# Editing a nanobody against an anti-sigma factor antagonist

The target was the anti-sigma factor antagonist from Saccharomonospora viridis.

Target sequence: MILARVTGELDLLSTPVLQQWIAQHAPRSRSQGFVLDMRDVDFFSAAGLGVLTELADHAAHHGVPWALVADTRIVLRPLYVTGLEQRLPPYRSVVDALDAVRDSVHAA

Starting nanobody, numbered sequentially along the chain: QVQLQESGGGLEQAGDSLRLSCAASGLTFSNYAVGWFRQAPGKEREFVAYITSSGKISYYTNSVKGRFTISRDNAKNTVYLQMNSLKPEDTAVYYCARGRGPLGKHDPSDVAYWGQGTQVTVSS

Structure prediction before any mutation:
Amino acid sequence: MILARVTGELDLLSTPVLQQWIAQHAPRSRSQGFVLDMRDVDFFSAAGLGVLTELADHAAHHGVPWALVADTRIVLRPLYVTGLEQRLPPYRSVVDALDAVRDSVHAA
Amino acid sequence: QVQLQESGGGLEQAGDSLRLSCAASGLTFSNYAVGWFRQAPGKEREFVAYITSSGKISYYTNSVKGRFTISRDNAKNTVYLQMNSLKPEDTAVYYCARGRGPLGKHDPSDVAYWGQGTQVTVSS
């Protein structure tokens, strides 16, 4: 299981780095899990939402449990305005997110 | 000569914090991921954390459970590991590692350069 933290901007120019990182490091097995911490993201655009959707699709395709950590308006508002929080429910702490992913890995 | 020099290790009590530093001489970190691995007595060297060359992504092994934070200062050619809420199981030699590319890989065999290590000991 991997905890990843994203810092700074998630916009059109910076999202390719996260996409490449996901392609290289995201788990492909149900016995593994992934936590993405976005609490240090200070700009979050529609391009950033697109990358989160791609991550969710990847995790669903491979059956990989994952969780999002977010506690700032910059990330939370776009999730709630678009309704994506139903699919991408944010946790407010890394510990809670790790526990949720661990529990999902053990249930599989 | 290419060298990675760790510093900041020591003896701490459980619950304390400690900050490790890694500085390079003879090479640059700016185009590479840099990370930390650790080796406890009788165990294999394990991945702890990496930070990508851009600094936009840092990633960690689960066992540190959000207690550790990696950061970099490319102007000083230095990477740091902030370790909070230390536990006795964090006791190990901590090694700085420079990856072979900008994103890093957490398998030790993919590390390009190792530091000499710094001891961290956490007593209960």

Every structure and binding outcome described here was predicted by computation, not measured.

## K to L at position 105

Changing K to L at position 105, in CDR3, was computed to be unfavorable. The lysine had only grazed target Q24 and H25, yet the mutant could not be placed reliably on the target. Such light contacts did not explain the loss.

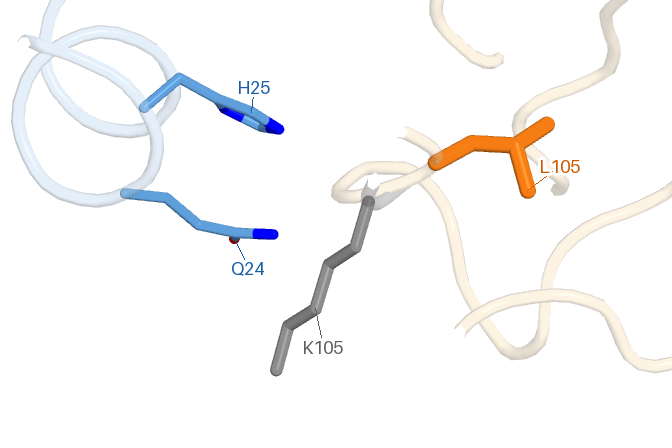
K to L at position 105 on the earlier pose, with the old side chain gray, the new one orange and target Q24 and H25 blue. Only one of the repeated predictions is pictured each time, with dashes for its possible hydrogen bonds; some don't hold up in repeat predictions, and the text doesn't count them.

## Y to G at position 59

In CDR2, Y to G at position 59 was computed to be unfavorable. The tyrosine had rested against target I2, A4, W21 and H25 and hydrogen-bonded to H25. No dependable pose emerged with glycine, probably because it left that largely nonpolar patch uncovered.

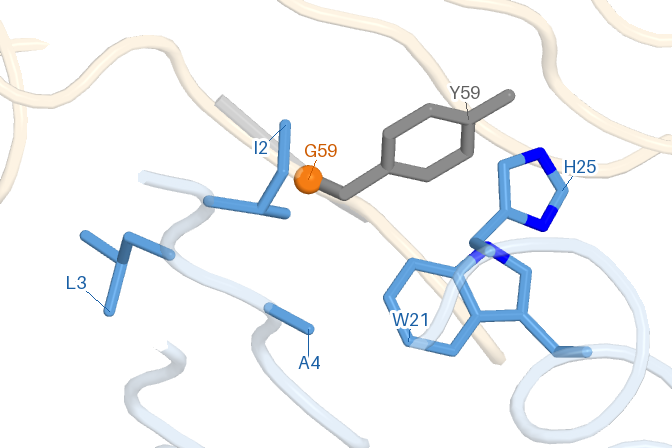
Y to G at position 59 on the earlier pose, with target I2, A4, W21 and H25.

## K to L at position 56

K to L at position 56, in CDR2, was computed to be strongly favorable, and this mutant became the best design so far. The lysine had touched target S14 and formed a salt bridge with E9. Leucine gave up the bridge but packed against target V6, S14 and V17, keeping the backbone hydrogen bond to T7. Covering two valines was apparently worth more than the charge pair.

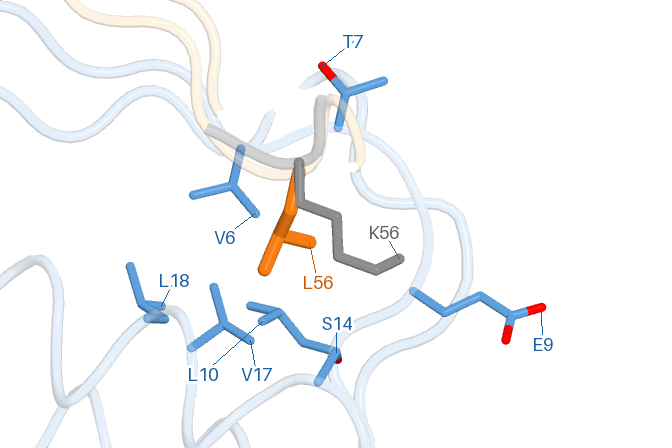
K to L at position 56, with target V6, T7, E9, S14 and V17.

## S to D at position 58

The CDR2 edit S to D at position 58 was computed to be favorable and was carried forward. Serine had paired with target R5 through the backbone. Aspartate kept that bond and added packing and a salt bridge with the same arginine, the likely source of the gain. Elsewhere, binder F47 met target I2, while binder I57 and Y60 lost packing against target V17 and L3, respectively.

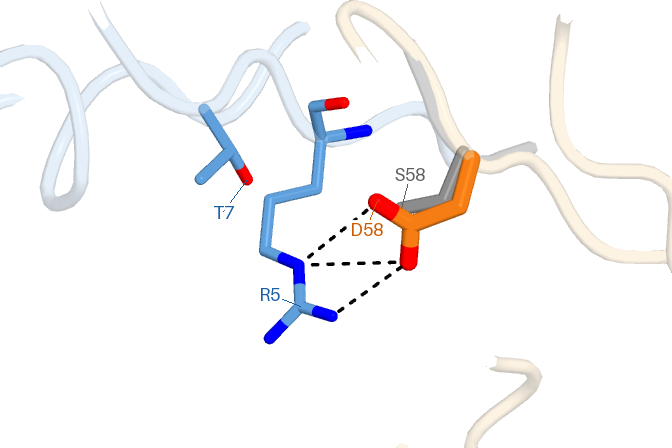
S to D at position 58, with target R5 and T7.

## F to L at position 29, K to R at 105, D to E at 107

Together, F to L at position 29, K to R at 105 and D to E at 107 were computed to be strongly unfavorable. Of the original binder residues, only K105 had a steady contact, with target Q24. The mutant had no reliable pose, and no single edit could be blamed from this result.

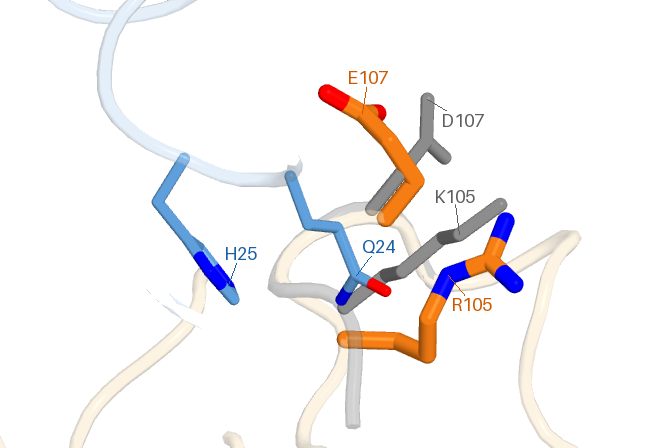
K to R at position 105 and D to E at 107 on the earlier pose, with target Q24 and H25.

## L to Y at position 56, Y to K at 59, K to G at 105

A mutant with L to Y at position 56, Y to K at 59 and K to G at 105 was computed to be highly unfavorable, and its placement was uncertain. It replaced the side chains lying against target V6 and V17, W21 and H25, and Q24, respectively. Extra bulk at 56 or charge at 59 may have contributed.

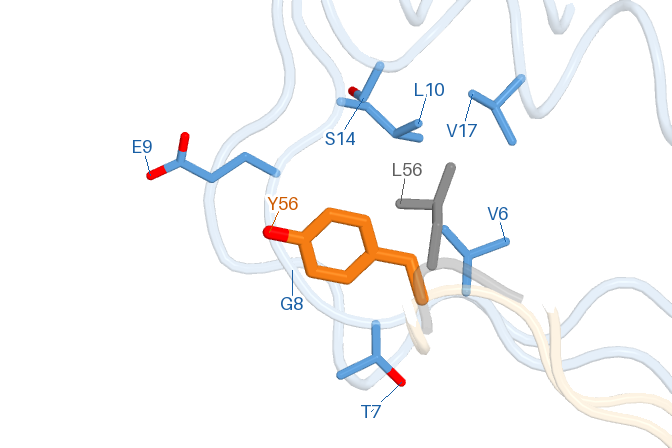
L to Y at position 56 on the earlier pose, with target V6, L10, S14 and V17.

## K to R at position 105

Alone, K to R at position 105 was computed to be strongly unfavorable. Lysine had leaned on target Q24, whereas arginine found no lasting partner and the binder shifted. Conserving charge did not conserve the pose.

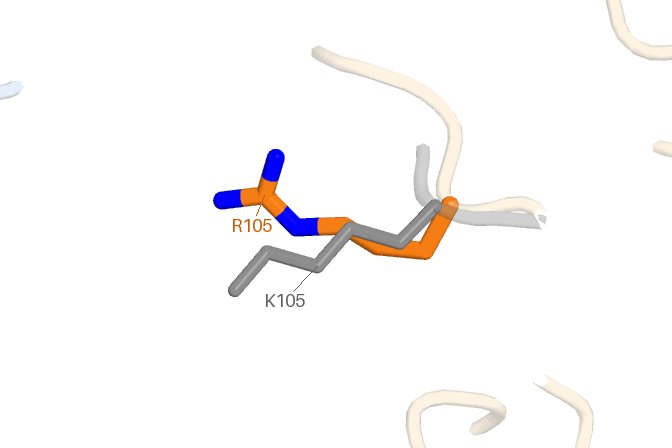
K to R at position 105, with the old binder laid onto the new pose and no target residue close enough to draw.

## H to I at position 106

H to I at position 106, in CDR3, was computed to be very unfavorable. Histidine had merely brushed target I2 and H25, so its contacts gave little reason why the mutant lacked a trustworthy pose.

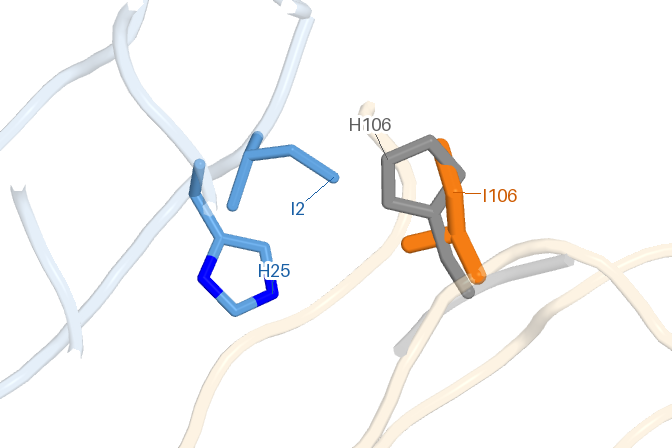
H to I at position 106 on the earlier pose, with target I2 and H25.

## D to E at position 107

Changing D to E at position 107, in CDR3, was computed to be strongly unfavorable. Neither residue contacted the target consistently, but binder Y59 lost its hydrogen bond to target H25, suggesting an indirect effect.

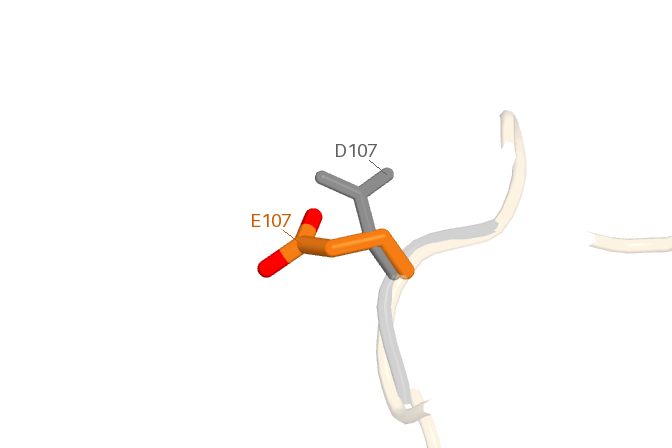
D to E at position 107, with the old binder laid onto the new pose and no target residue near enough to show.

## T to I at position 52, K to R at 105, H to I at 106

Combining T to I at position 52, K to R at 105 and H to I at 106 was computed to be favorable, and all three entered the best design so far. In CDR2, I52 skimmed target V17 as well as the W21 that threonine had grazed. Binder R105 kept the contact with target Q24, and I106 packed against target I2, which binder F47 released.

Both CDR3 edits had been strongly unfavorable alone, so their effect depended on context. The edit at 52 was never isolated and could not be given the credit.

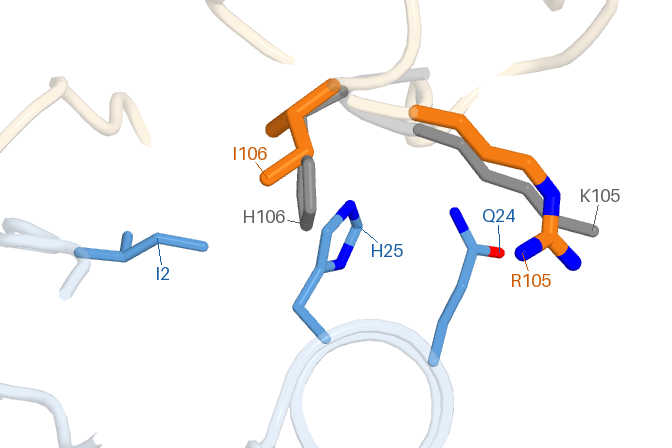
K to R at position 105 and H to I at 106, with target I2, Q24 and H25.

## L to M at position 103, G to L at 104, R to F at 105

The CDR3 edits L to M at position 103, G to L at 104 and R to F at 105 were computed to be highly unfavorable. Position 103 kept target Q20 and W21 but traded Q24 for V17. Binder L104 touched target Q24 without glycine's backbone hydrogen bonds to Q24 and H25, and F105 made no steady contact. Binder I106 reached target R28, but Y59 lost packing against target H25 and N62 let go of target M1. The loop may have needed glycine's flexibility, though the edits were not separated.

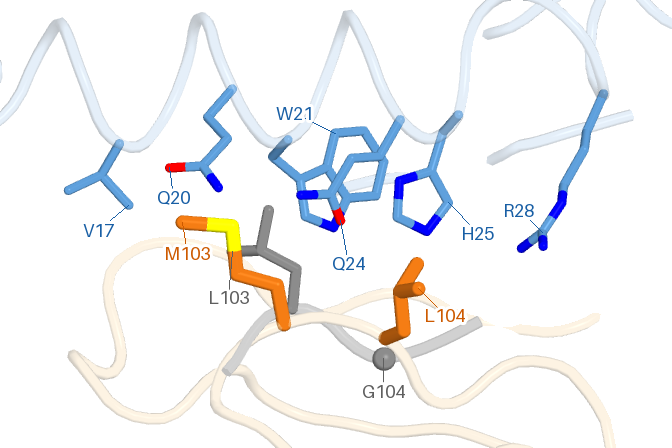
L to M at position 103 and G to L at 104, with target V17, Q20, W21, Q24 and H25.

## S to D at position 54

S to D at position 54, in CDR2, was computed to be strongly unfavorable. Serine had lightly touched target V17, while aspartate held no contact. The pose moved, breaking binder L56's packing with target V6 and the hydrogen bonds from binder Y59 and N62 to target H25 and M1. A charge may have been poorly tolerated beside the nonpolar valine.

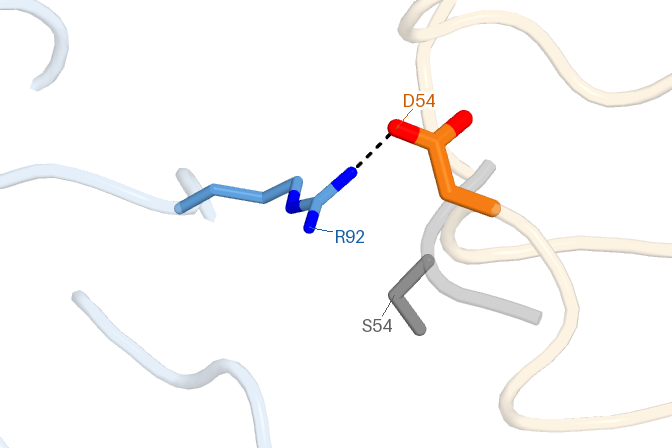
S to D at position 54, with the old binder laid onto the new pose and target R92 shown.

## S to I at position 54, G to A at 55, Y to L at 59

Made together, S to I at position 54, G to A at 55 and Y to L at 59 were computed to be very unfavorable, leaving no convincing pose. Binder S54 and G55 had only just reached target V17 and T7. Losing the tyrosine's ring and hydrogen bond was therefore a plausible but unproven cause.

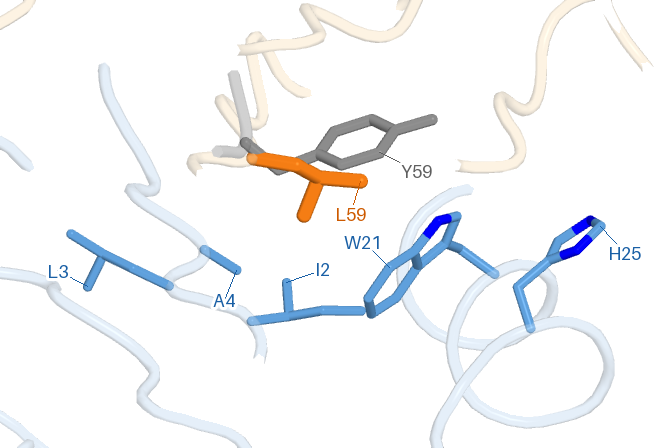
Y to L at position 59, with target I2, A4, W21 and H25.

## I to S at position 57, D to E at 58, R to T at 105

The mutant carrying I to S at position 57, D to E at 58 and R to T at 105 was computed to be strongly unfavorable and could not be positioned with confidence. It removed a nonpolar side chain from target L18 and W21, lengthened the partner of target R5 and shortened that of target Q24. Any of these could have mattered.

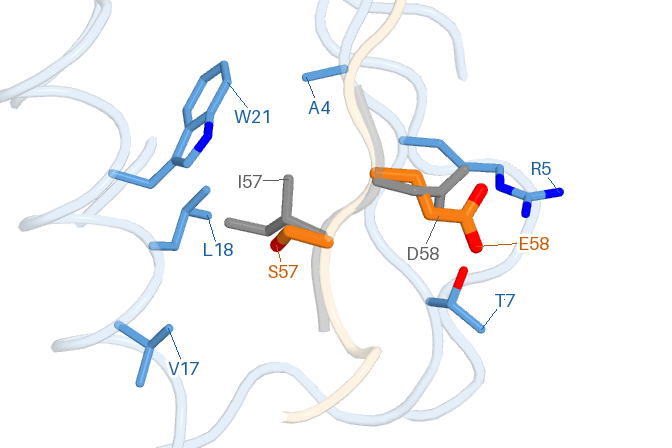
I to S at position 57 and D to E at 58 on the earlier pose, with target R5, L18 and W21.

## Y to D at position 59

Y to D at position 59 was computed to be highly unfavorable, with no reliable pose. Like glycine, a small charged residue presumably could not replace the ring against target I2, A4, W21 and H25.

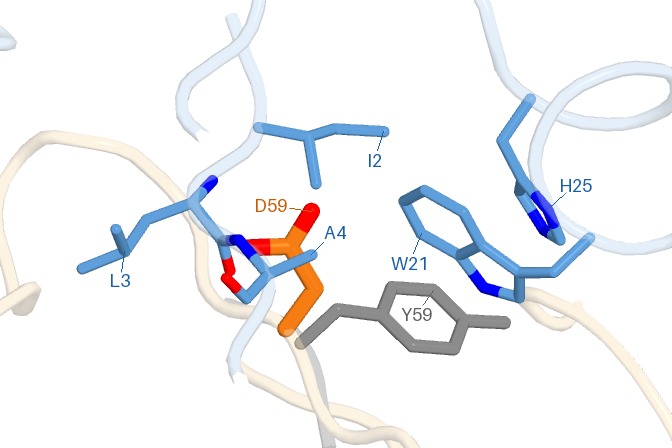
Y to D at position 59 on the earlier pose, with target I2, A4, W21 and H25.

## I to M at position 57

In CDR2, I to M at position 57 was computed to be strongly unfavorable. Methionine kept target L18 and W21 and added V6, and binder F47 regained target I2. However, binder Y59 lost both its packing and its hydrogen bond with target H25, and binder L103 lost target Q24. The longer side chain seemed to gain contact at its neighbors' expense.

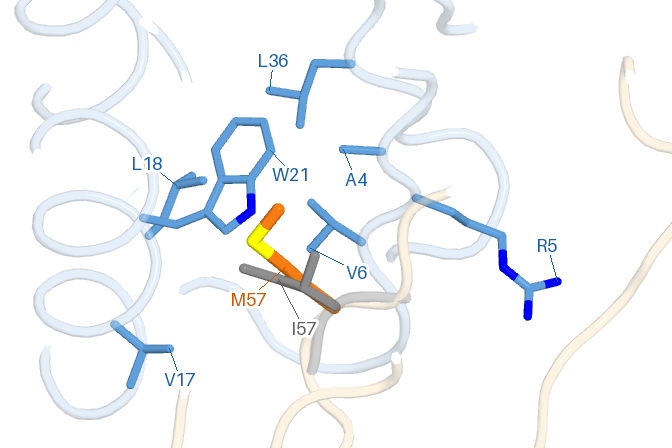
I to M at position 57, with target V6, L18 and W21.

## L to I at position 56, D to S at 58, G to P at 104

Jointly, L to I at position 56, D to S at 58 and G to P at 104 were computed to be very unfavorable, and no credible pose was found. Possible causes included altered branching beside target V6, loss of the charge facing target R5, and a stiffened backbone where glycine had bonded to target Q24 and H25.

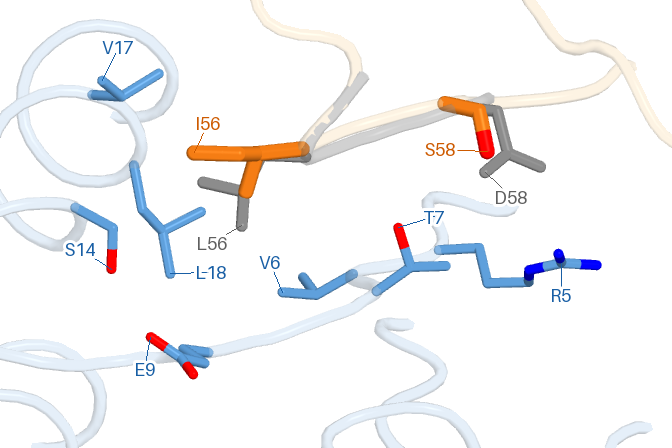
L to I at position 56 and D to S at 58 on the earlier pose, with target R5, V6, S14 and V17.

## D to N at position 58

D to N at position 58 was computed to be unfavorable. Asparagine retained the backbone bond to target R5 but lost the salt bridge and packing. Because the two side chains are similar in size, this pointed to charge as aspartate's advantage.

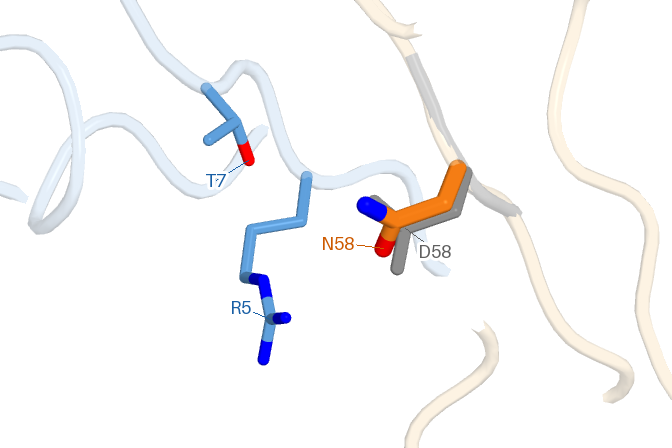
D to N at position 58, with target R5 and T7.

## The final design and what the predictions favored

The best design overall carried T to I at position 52, K to L at 56, S to D at 58, K to R at 105 and H to I at 106. It was computed to be far more favorable than the start, with a confidently predicted interface.

Final sequence: QVQLQESGGGLEQAGDSLRLSCAASGLTFSNYAVGWFRQAPGKEREFVAYIISSGLIDYYTNSVKGRFTISRDNAKNTVYLQMNSLKPEDTAVYYCARGRGPLGRIDPSDVAYWGQGTQVTVSS

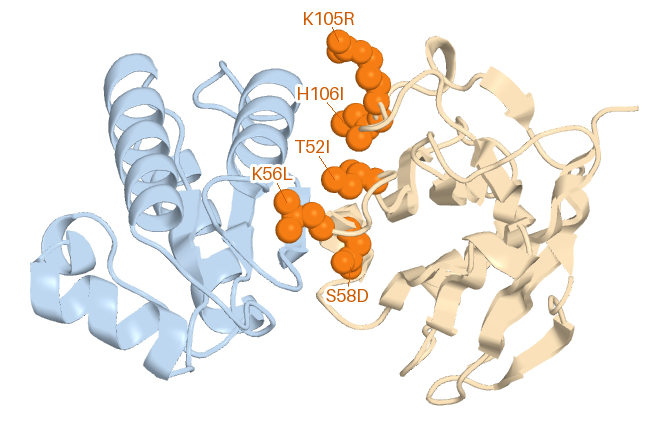
The final complex, with the target pale blue, the binder pale orange and side chains that differ from the start as orange spheres.

The predictions favored a binder whose positions 56, 58, 60 and 62 made backbone hydrogen bonds with target T7, R5, L3 and M1. Along that stretch, they preferred leucine at 56 against target V6 and V17, isoleucine at 57 against target L18 and W21, aspartate at 58 opposite target R5, and tyrosine at 59 over target I2, A4, W21 and H25.

In CDR3, the favored design kept L103 and G104 against the target helix around Q24, while binder R105 and I106 were favorable only when introduced together with I52. The predictions argued against replacing binder Y59, neutralizing 58 or placing aspartate at 54. They also disfavored even conservative edits, such as methionine at 57 or glutamate at 107, that came with loss of the tyrosine's hydrogen bond to target H25.